Biochemist: The target is a bacterial asparaginase, or possibly one domain of it. Its site mixes strands and loops, with greasy side chains near charged ones. How can a nanobody cover the first kind without stranding the second away from water?

The target sequence is: MINASNKTKLVVCLSGGTIVKGSLNIRKYNRLSDYLNSQEADHFLTIYDAAMTGSKDKVVIINRNHIVWATPEK

The starting nanobody is: QVQLVESGGGLVQAGGSLRLSCAASGFTNEENYMWWYRQAPGKEREWVAAINNIGGNTWYADSVKGRFTISRDNAKNTVYLQMNSLKPEDTAVYYCNVQILRGSGIFERYWGQGTQVTVSA

Modelled complex:
Amino acid sequence: MINASNKTKLVVCLSGGTIVKGSLNIRKYNRLSDYLNSQEADHFLTIYDAAMTGSKDKVVIINRNHIVWATPEK
Amino acid sequence: QVQLVESGGGLVQAGGSLRLSCAASGFTNEENYMWWYRQAPGKEREWVAAINNIGGNTWYADSVKGRFTISRDNAKNTVYLQMNSLKPEDTAVYYCNVQILRGSGIFERYWGQGTQVTVSA
Repeated sequence: MINASNKTKLVVCLSGGTIVKGSLNIRKYNRLSDYLNSQEADHFLTIYDAAMTGSKDKVVIINRNHIVWATPEK
Repeated sequence: QVQLVESGGGLVQAGGSLRLSCAASGFTNEENYMWWYRQAPGKEREWVAAINNIGGNTWYADSVKGRFTISRDNAKNTVYLQMNSLKPEDTAVYYCNVQILRGSGIFERYWGQGTQVTVSA
């Protein structure tokens, strides 16, 4: 079985001002906003190749409810 | 070294306007996000507005949306906050902040010293 998946680069700001920049799997959607507003969006988002305020990680898992804002990046 | 210097604060009557400036130095074309925060006496510091250096994107806290405008002059490496329709509850020390993406893959955060804004009834 083949999963359709699109990755998009994004920047998110979390509660408290932490910024995370990385890649997110937005499944079949073409736009970040469509994914985030869909019922398929995970409660915890996995951000790959993440740059963060004060650290970096290959993978960062964030609670979607703590996103203050998000913007897609190219 | 990174430095942020705020200016433009002062005393103003409710309904008035002020324009804050944040002159930044010590970084050049690195991807960065600049912010205005404020802290009222006895309260925690809260974000107010944000702007990036590459996309022209701006973001605002709900409490100031429609009244405050953040802008950026990349040639001067300066960020502005135009504050209109000021209310007594806008009284605070306003801080400039930058978060810079370094080659290490880490965002580094820097603060200015703040500028006082006082809005009288």

Structural biologist: Every structure here is a prediction, and every binding change is a model's assessment of it, with nothing measured. Numbering runs sequentially along each chain, without an antibody scheme. Substitutions are always in the binder, and each round builds on the reference, the best design so far.

Biochemist: What about Tyr33 to Phe in CDR1, with Gly103 to Arg and Ser104 to Thr in CDR3?

Structural biologist: The starting design has no reliable pose, so the original contacts are unknown. The combination is predicted to be deleterious. The variant is equally unresolved, leaving no structural explanation.

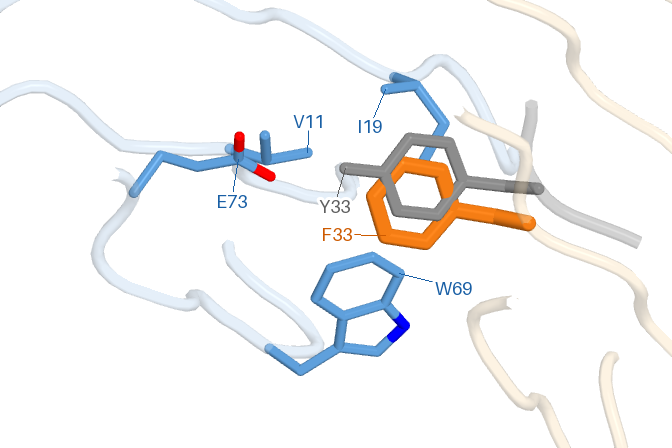
Tyr33 to Phe near target Val11, Ile19, Trp69 and Glu73, with the old side chain gray, the new orange and the target blue. Only one of the repeated predictions is pictured each time, with dashes for its possible hydrogen bonds; a bond that most other predictions lack is treated as absent in the text.

Biochemist: And Tyr33 to Lys, Ser104 to Thr and, in CDR2, Asn52 to Ile?

Structural biologist: Again there are no starting contacts to go on. This set is predicted to be deleterious too, and without a credible pose I cannot say why.

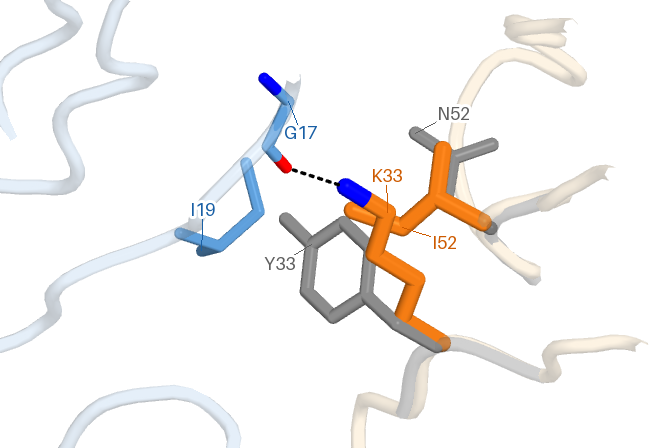
Tyr33 to Lys and Asn52 to Ile near target Gly17 and Ile19, with the old binder overlaid on the new pose.

Biochemist: Tyr33 to Phe alone?

Structural biologist: Removing the hydroxyl from this still unplaced ring is predicted to be neutral. The pose stays uncertain, so we learn little.

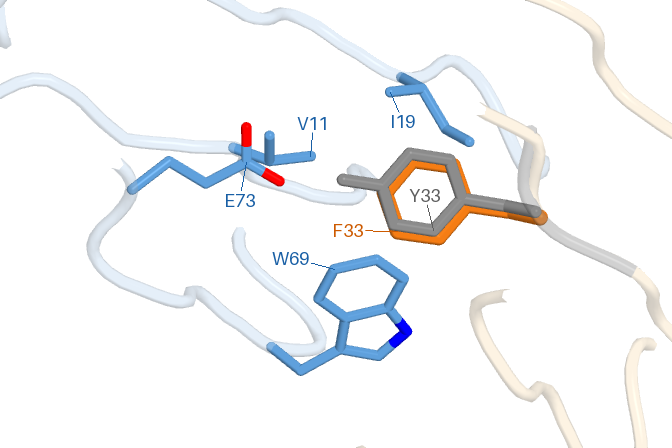
Tyr33 to Phe beside target Val11, Ile19, Trp69 and Glu73.

Biochemist: What of Gly55 to Glu in CDR2, with Gly105 to Glu and Ile106 to Val in CDR3?

Structural biologist: None of the old residues has known partners. The trio is predicted to be beneficial and becomes the reference. A pose emerges: Val106 rests against target Gly54, Ser55 and Lys56, while Glu105 grazes that region, including Lys56 and Lys58. Glu55 makes no lasting contact. An acid near lysines plausibly helps, but no substitution can take sole credit.

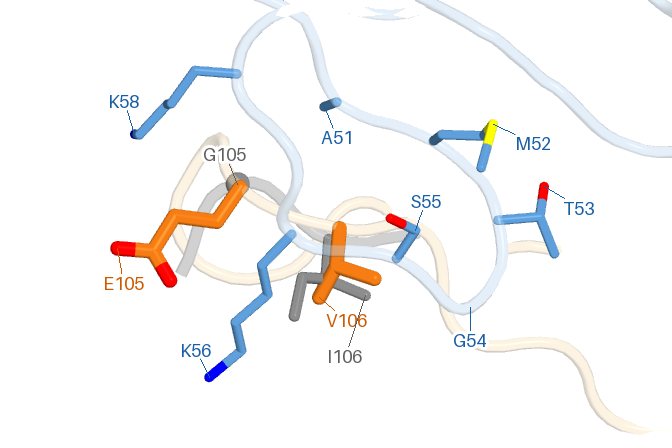
Ile106 to Val and Gly105 to Glu along target Ala51 to Lys56 and Lys58.

Biochemist: Now Tyr33 to Lys by itself?

Structural biologist: In this reference, Tyr33 lies against target Val11 and Trp69. Lysine is predicted to be strongly deleterious. The pose is lost, probably because a flexible, charged chain suits that nonpolar patch poorly.

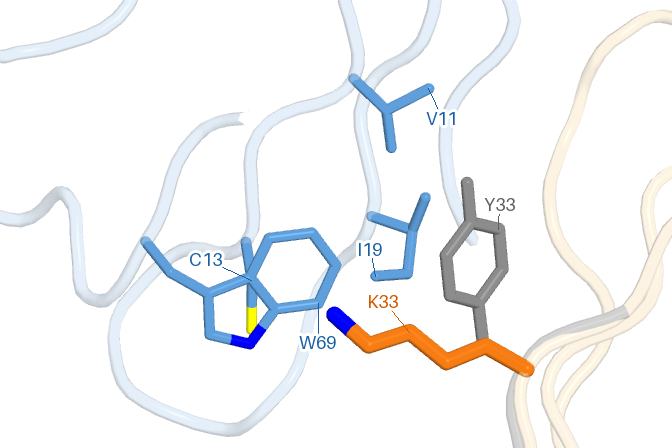
Tyr33 to Lys, overlaid on the earlier pose, near target Val11, Cys13, Ile19 and Trp69.

Biochemist: Tyr33 to His, Asn57 to Leu and Val106 to Ala?

Structural biologist: Tyr33 has those same partners, Asn57 in CDR2 skims target Thr71, and Val106 covers the target's Gly54 to Lys56. Together they are predicted to be highly deleterious, with no dependable pose. Smaller side chains at 33 and 106 may both give up packing.

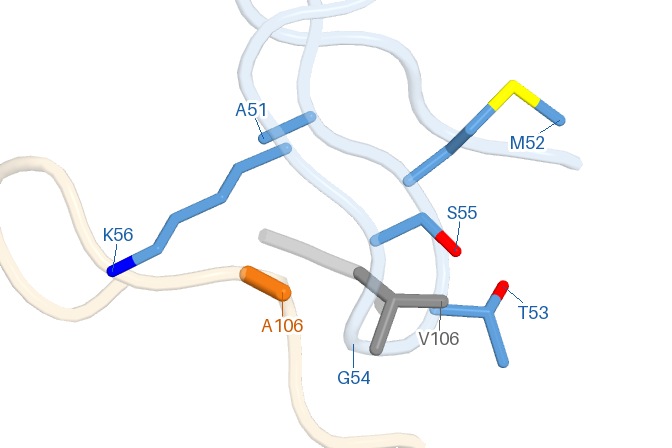
Val106 to Ala beside target Ala51 to Lys56.

Biochemist: How does Trp35 to Tyr fare in CDR1?

Structural biologist: Trp35 presses on target Cys13 and Trp69. Tyrosine is predicted to be severely deleterious, and the binder no longer settles. Its hydroxyl may land in greasy surroundings without a partner.

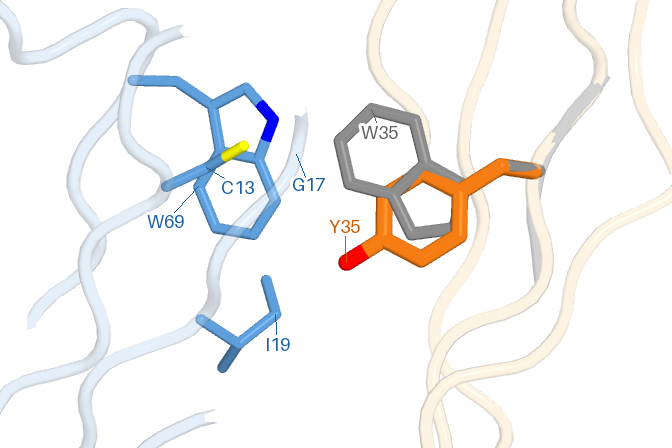
Trp35 to Tyr, overlaid on the earlier pose, near target Cys13, Gly17, Ile19 and Trp69.

Biochemist: And Tyr33 to Trp?

Structural biologist: That enlarges the ring lying on target Val11 and Trp69, and is predicted to be strongly deleterious. No clear pose survives, perhaps because indole is too bulky here.

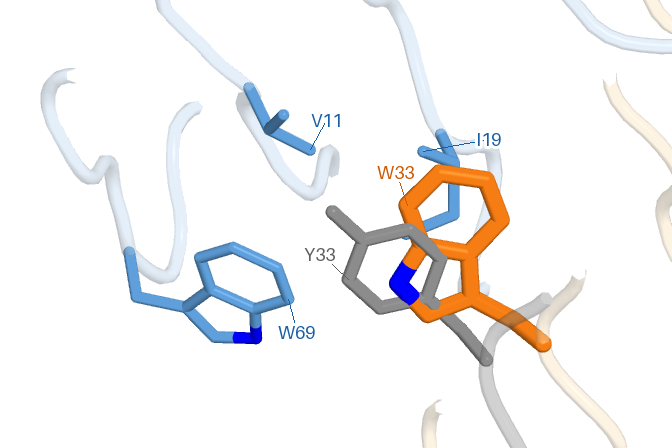
Tyr33 to Trp near target Val11, Ile19 and Trp69.

Biochemist: What about Trp35 to Phe?

Structural biologist: It replaces the indole against target Cys13 and Trp69, and is predicted to be strongly beneficial, giving a new reference. Phe35 keeps those partners and adds Ile19, while binder Gln99 now meets target Thr53. A smaller ring probably seats more closely, and the contrast with tyrosine suggests it should be wholly nonpolar.

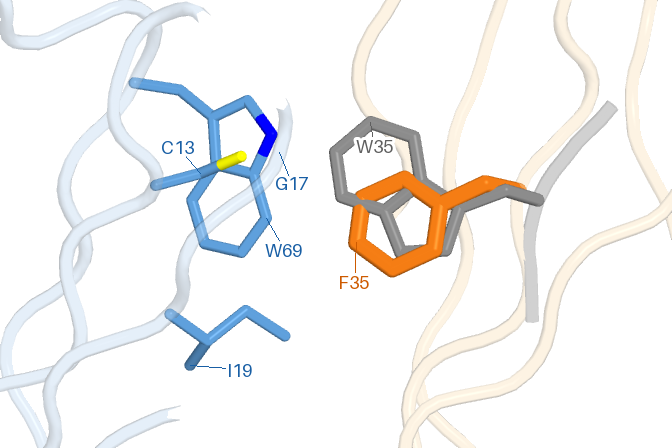
Trp35 to Phe among target Cys13, Gly17, Ile19 and Trp69.

Biochemist: Leu101 to Tyr, in CDR3?

Structural biologist: Leu101 only brushes target Lys21 and Ala51. Tyrosine is predicted to be highly deleterious, leaving the pose undefined. Such light contacts hardly explain that, though crowding is possible.

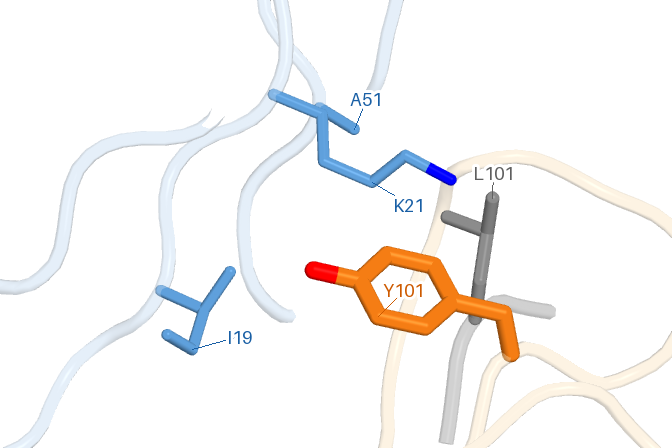
Leu101 to Tyr near target Ile19, Lys21 and Ala51.

Biochemist: Phe107 to Arg, in the same loop?

Structural biologist: Phe107 nestles among target Ile19, Lys21, Ala51, Met52 and Thr53, and its backbone hydrogen-bonds to those of Met52 and Gly54. Arginine is predicted to be severely deleterious. The pose dissolves, likely because a positive charge enters a largely nonpolar spot beside a lysine.

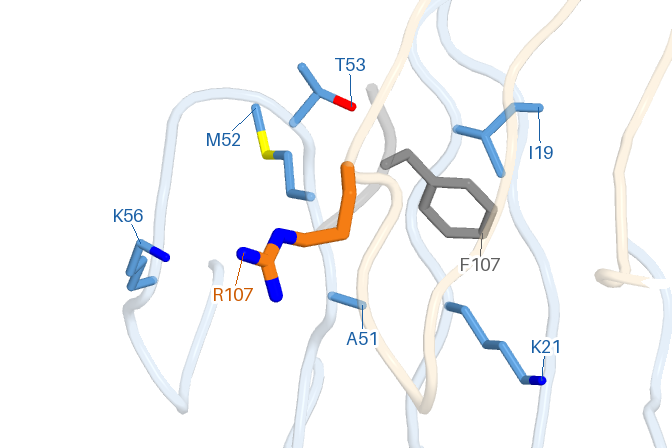
Phe107 to Arg among target Ile19, Lys21, Ala51, Met52, Thr53 and Lys56.

Biochemist: Tyr33 to Asn with Arg109 to Asn?

Structural biologist: Tyr33 now covers target Ile19 as well as Val11 and Trp69. Arg109, in CDR3, hydrogen-bonds to the target's Gly17 backbone and leans on Thr53. The pair is predicted to be strongly deleterious, with no reliable pose. Asparagine probably offers too little surface at one position and too little reach at the other.

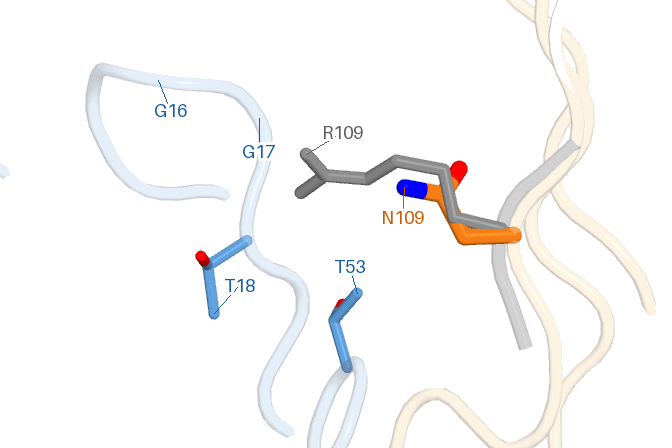
Arg109 to Asn, overlaid on the earlier pose, near target Gly16, Gly17, Thr18 and Thr53.

Biochemist: And Phe35 to Asn?

Structural biologist: Phe35 sits against target Cys13, Ile19 and Trp69. The amide is predicted to be highly deleterious. The complex becomes uncertain, consistent with this patch needing a nonpolar ring.

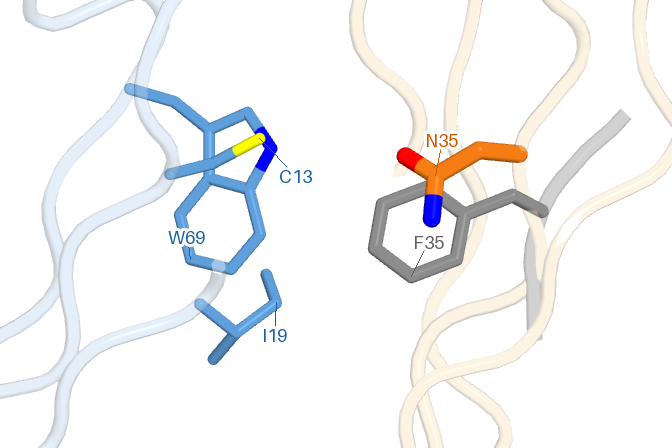
Phe35 to Asn beside target Cys13, Ile19 and Trp69.

Biochemist: What about Tyr33 to Phe, Glu105 to Val and Arg109 to Tyr?

Structural biologist: Tyr33 and Arg109 start with the contacts just described, and Glu105 now forms a salt bridge with target Lys56. The set is predicted to be strongly deleterious, although a pose persists. Phe33 keeps the packing, Val105 touches Lys56 without pairing its charge, and Tyr109 retains Thr53 but loses the Gly17 bond. Lost polar interactions are the likely cost, though I cannot apportion it.

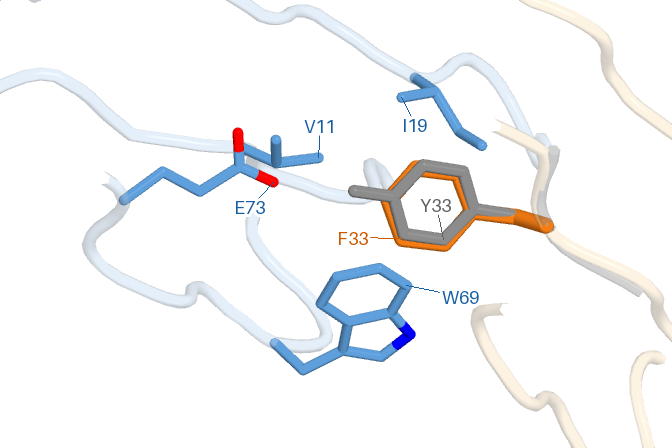
Tyr33 to Phe against target Val11, Ile19, Trp69 and Glu73.

Biochemist: Phe107 to Tyr?

Structural biologist: This adds a hydroxyl to the ring lodged between target Ile19, Lys21 and Ala51 to Thr53. It is predicted to be severely deleterious, and no trustworthy pose remains. The hydroxyl may lack room or a partner.

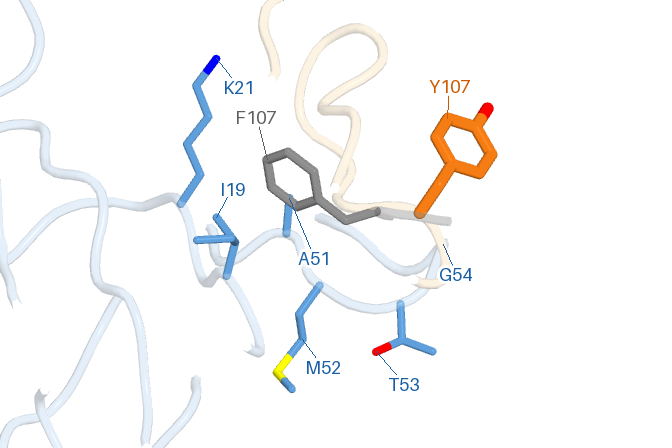
Phe107 to Tyr among target Ile19, Lys21 and Ala51 to Gly54.

Biochemist: And Phe107 to Tyr with Asn57 to Leu and Trp59 to Phe?

Structural biologist: Phe107 starts in the same niche, Asn57 skims target Thr71, and Trp59 in CDR2 lies on target Trp69 and Thr71. This round is also predicted to be strongly deleterious, with the pose gone. Tyr107 alone could account for that, so the other substitutions remain unjudged.

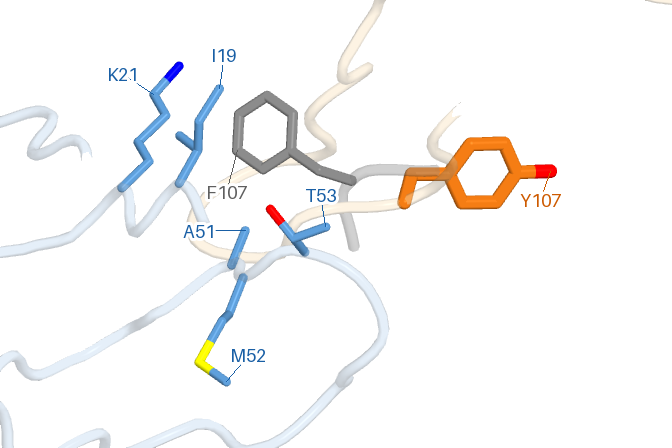
Phe107 to Tyr, overlaid on the earlier pose, near target Ile19, Lys21 and Ala51 to Thr53.

Biochemist: Ala50 to Thr with Gly103 to Arg?

Structural biologist: Binder Ala50, in CDR2, just reaches target Trp69, and Gly103 has no regular partner. The pair is predicted to be beneficial and becomes the reference. Thr50 packs against Trp69, while Arg103 makes no steady contact. Filling a small gap is a plausible reason, but this round does not isolate threonine.

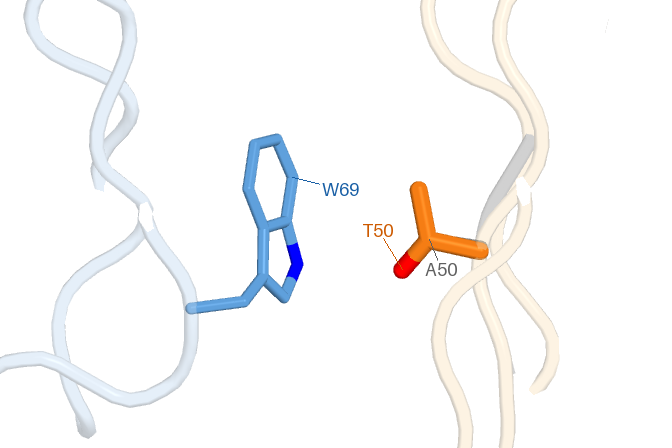
Ala50 to Thr beside target Trp69.

Biochemist: Glu31 to Pro with Phe107 to Tyr?

Structural biologist: Glu31, in CDR1, forms a salt bridge with target Lys21 but also sits near the like-charged Glu73. Phe107 has its usual packing and backbone bonds. The combination is predicted to be highly deleterious, with no settled pose. Proline cannot pair with lysine, but Tyr107 again obscures its effect.

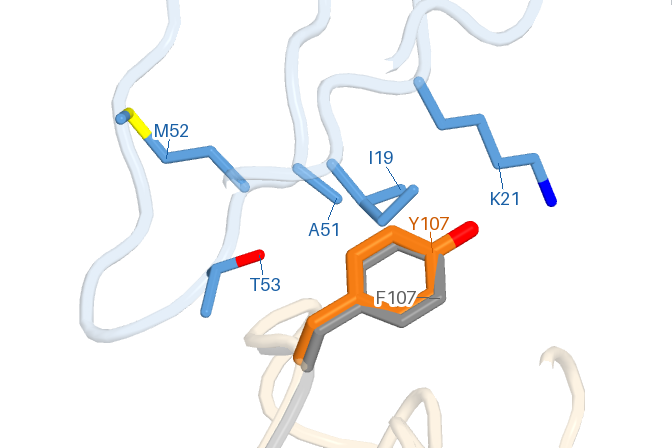
Phe107 to Tyr near target Ile19, Lys21 and Ala51 to Thr53.

Biochemist: Tyr33 to His with Val106 to Thr?

Structural biologist: Besides its packing, Tyr33 now hydrogen-bonds to target Glu73, and Val106 still covers the target's Gly54 to Lys56. These substitutions are predicted to be strongly deleterious. The pose is lost, perhaps because both make packing surfaces more polar.

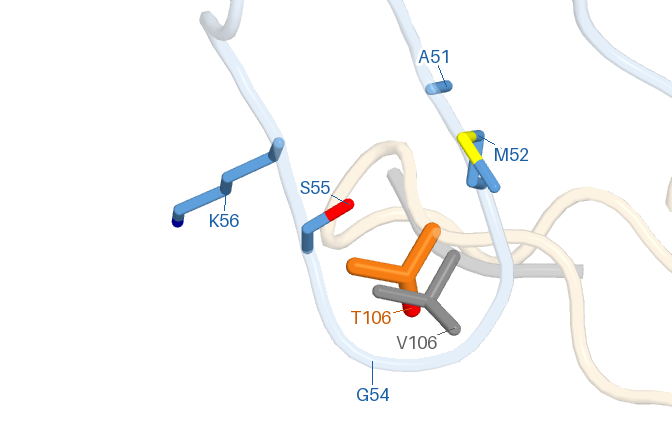
Val106 to Thr near target Ala51, Met52, Gly54, Ser55 and Lys56.

Biochemist: Which design comes out best overall?

Structural biologist: The one carrying Trp35 to Phe, Ala50 to Thr, Gly55 to Glu, Gly103 to Arg, Gly105 to Glu and Ile106 to Val. It is predicted to bind far better than the start, with a confidently modelled interface.

Its sequence is: QVQLVESGGGLVQAGGSLRLSCAASGFTNEENYMFWYRQAPGKEREWVATINNIEGNTWYADSVKGRFTISRDNAKNTVYLQMNSLKPEDTAVYYCNVQILRRSEVFERYWGQGTQVTVSA

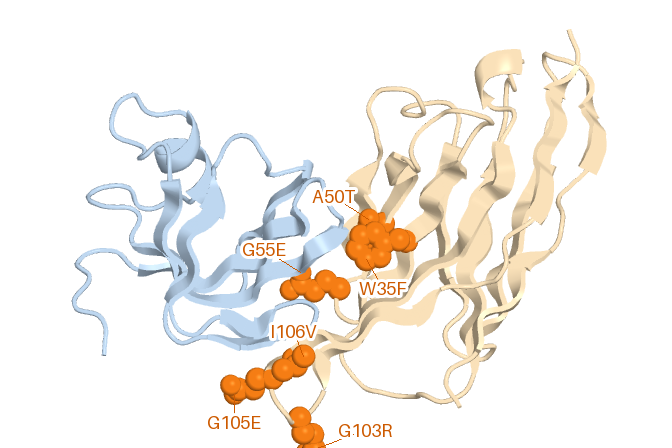
The final complex, with the target pale blue, the binder pale orange and side chains that differ from the start as orange spheres.

Biochemist: So what does this target want?

Structural biologist: The predictions favor closely fitted rings over the target's Val11, Cys13, Ile19 and Trp69. Binder Tyr33 and Phe35 supply them, while Thr50, Trp59 and framework Trp47 surround Trp69. In CDR3, they favor Phe107 beside target Ile19, with Val106 along the Gly54 loop and Leu101 on Lys21.

Polar partners complete the modelled interface: binder Glu31 for target Lys21, and Gln99 and Arg109 for the Gly17 backbone. Glu105 stays too, although its salt bridge with Lys56 appears only in an earlier reference. The predictions argue against lysine or tryptophan at 33, tyrosine at 35, 101 or 107, asparagine at 35 and arginine at 107. Even an added hydroxyl can be too much where a plain phenyl ring fits.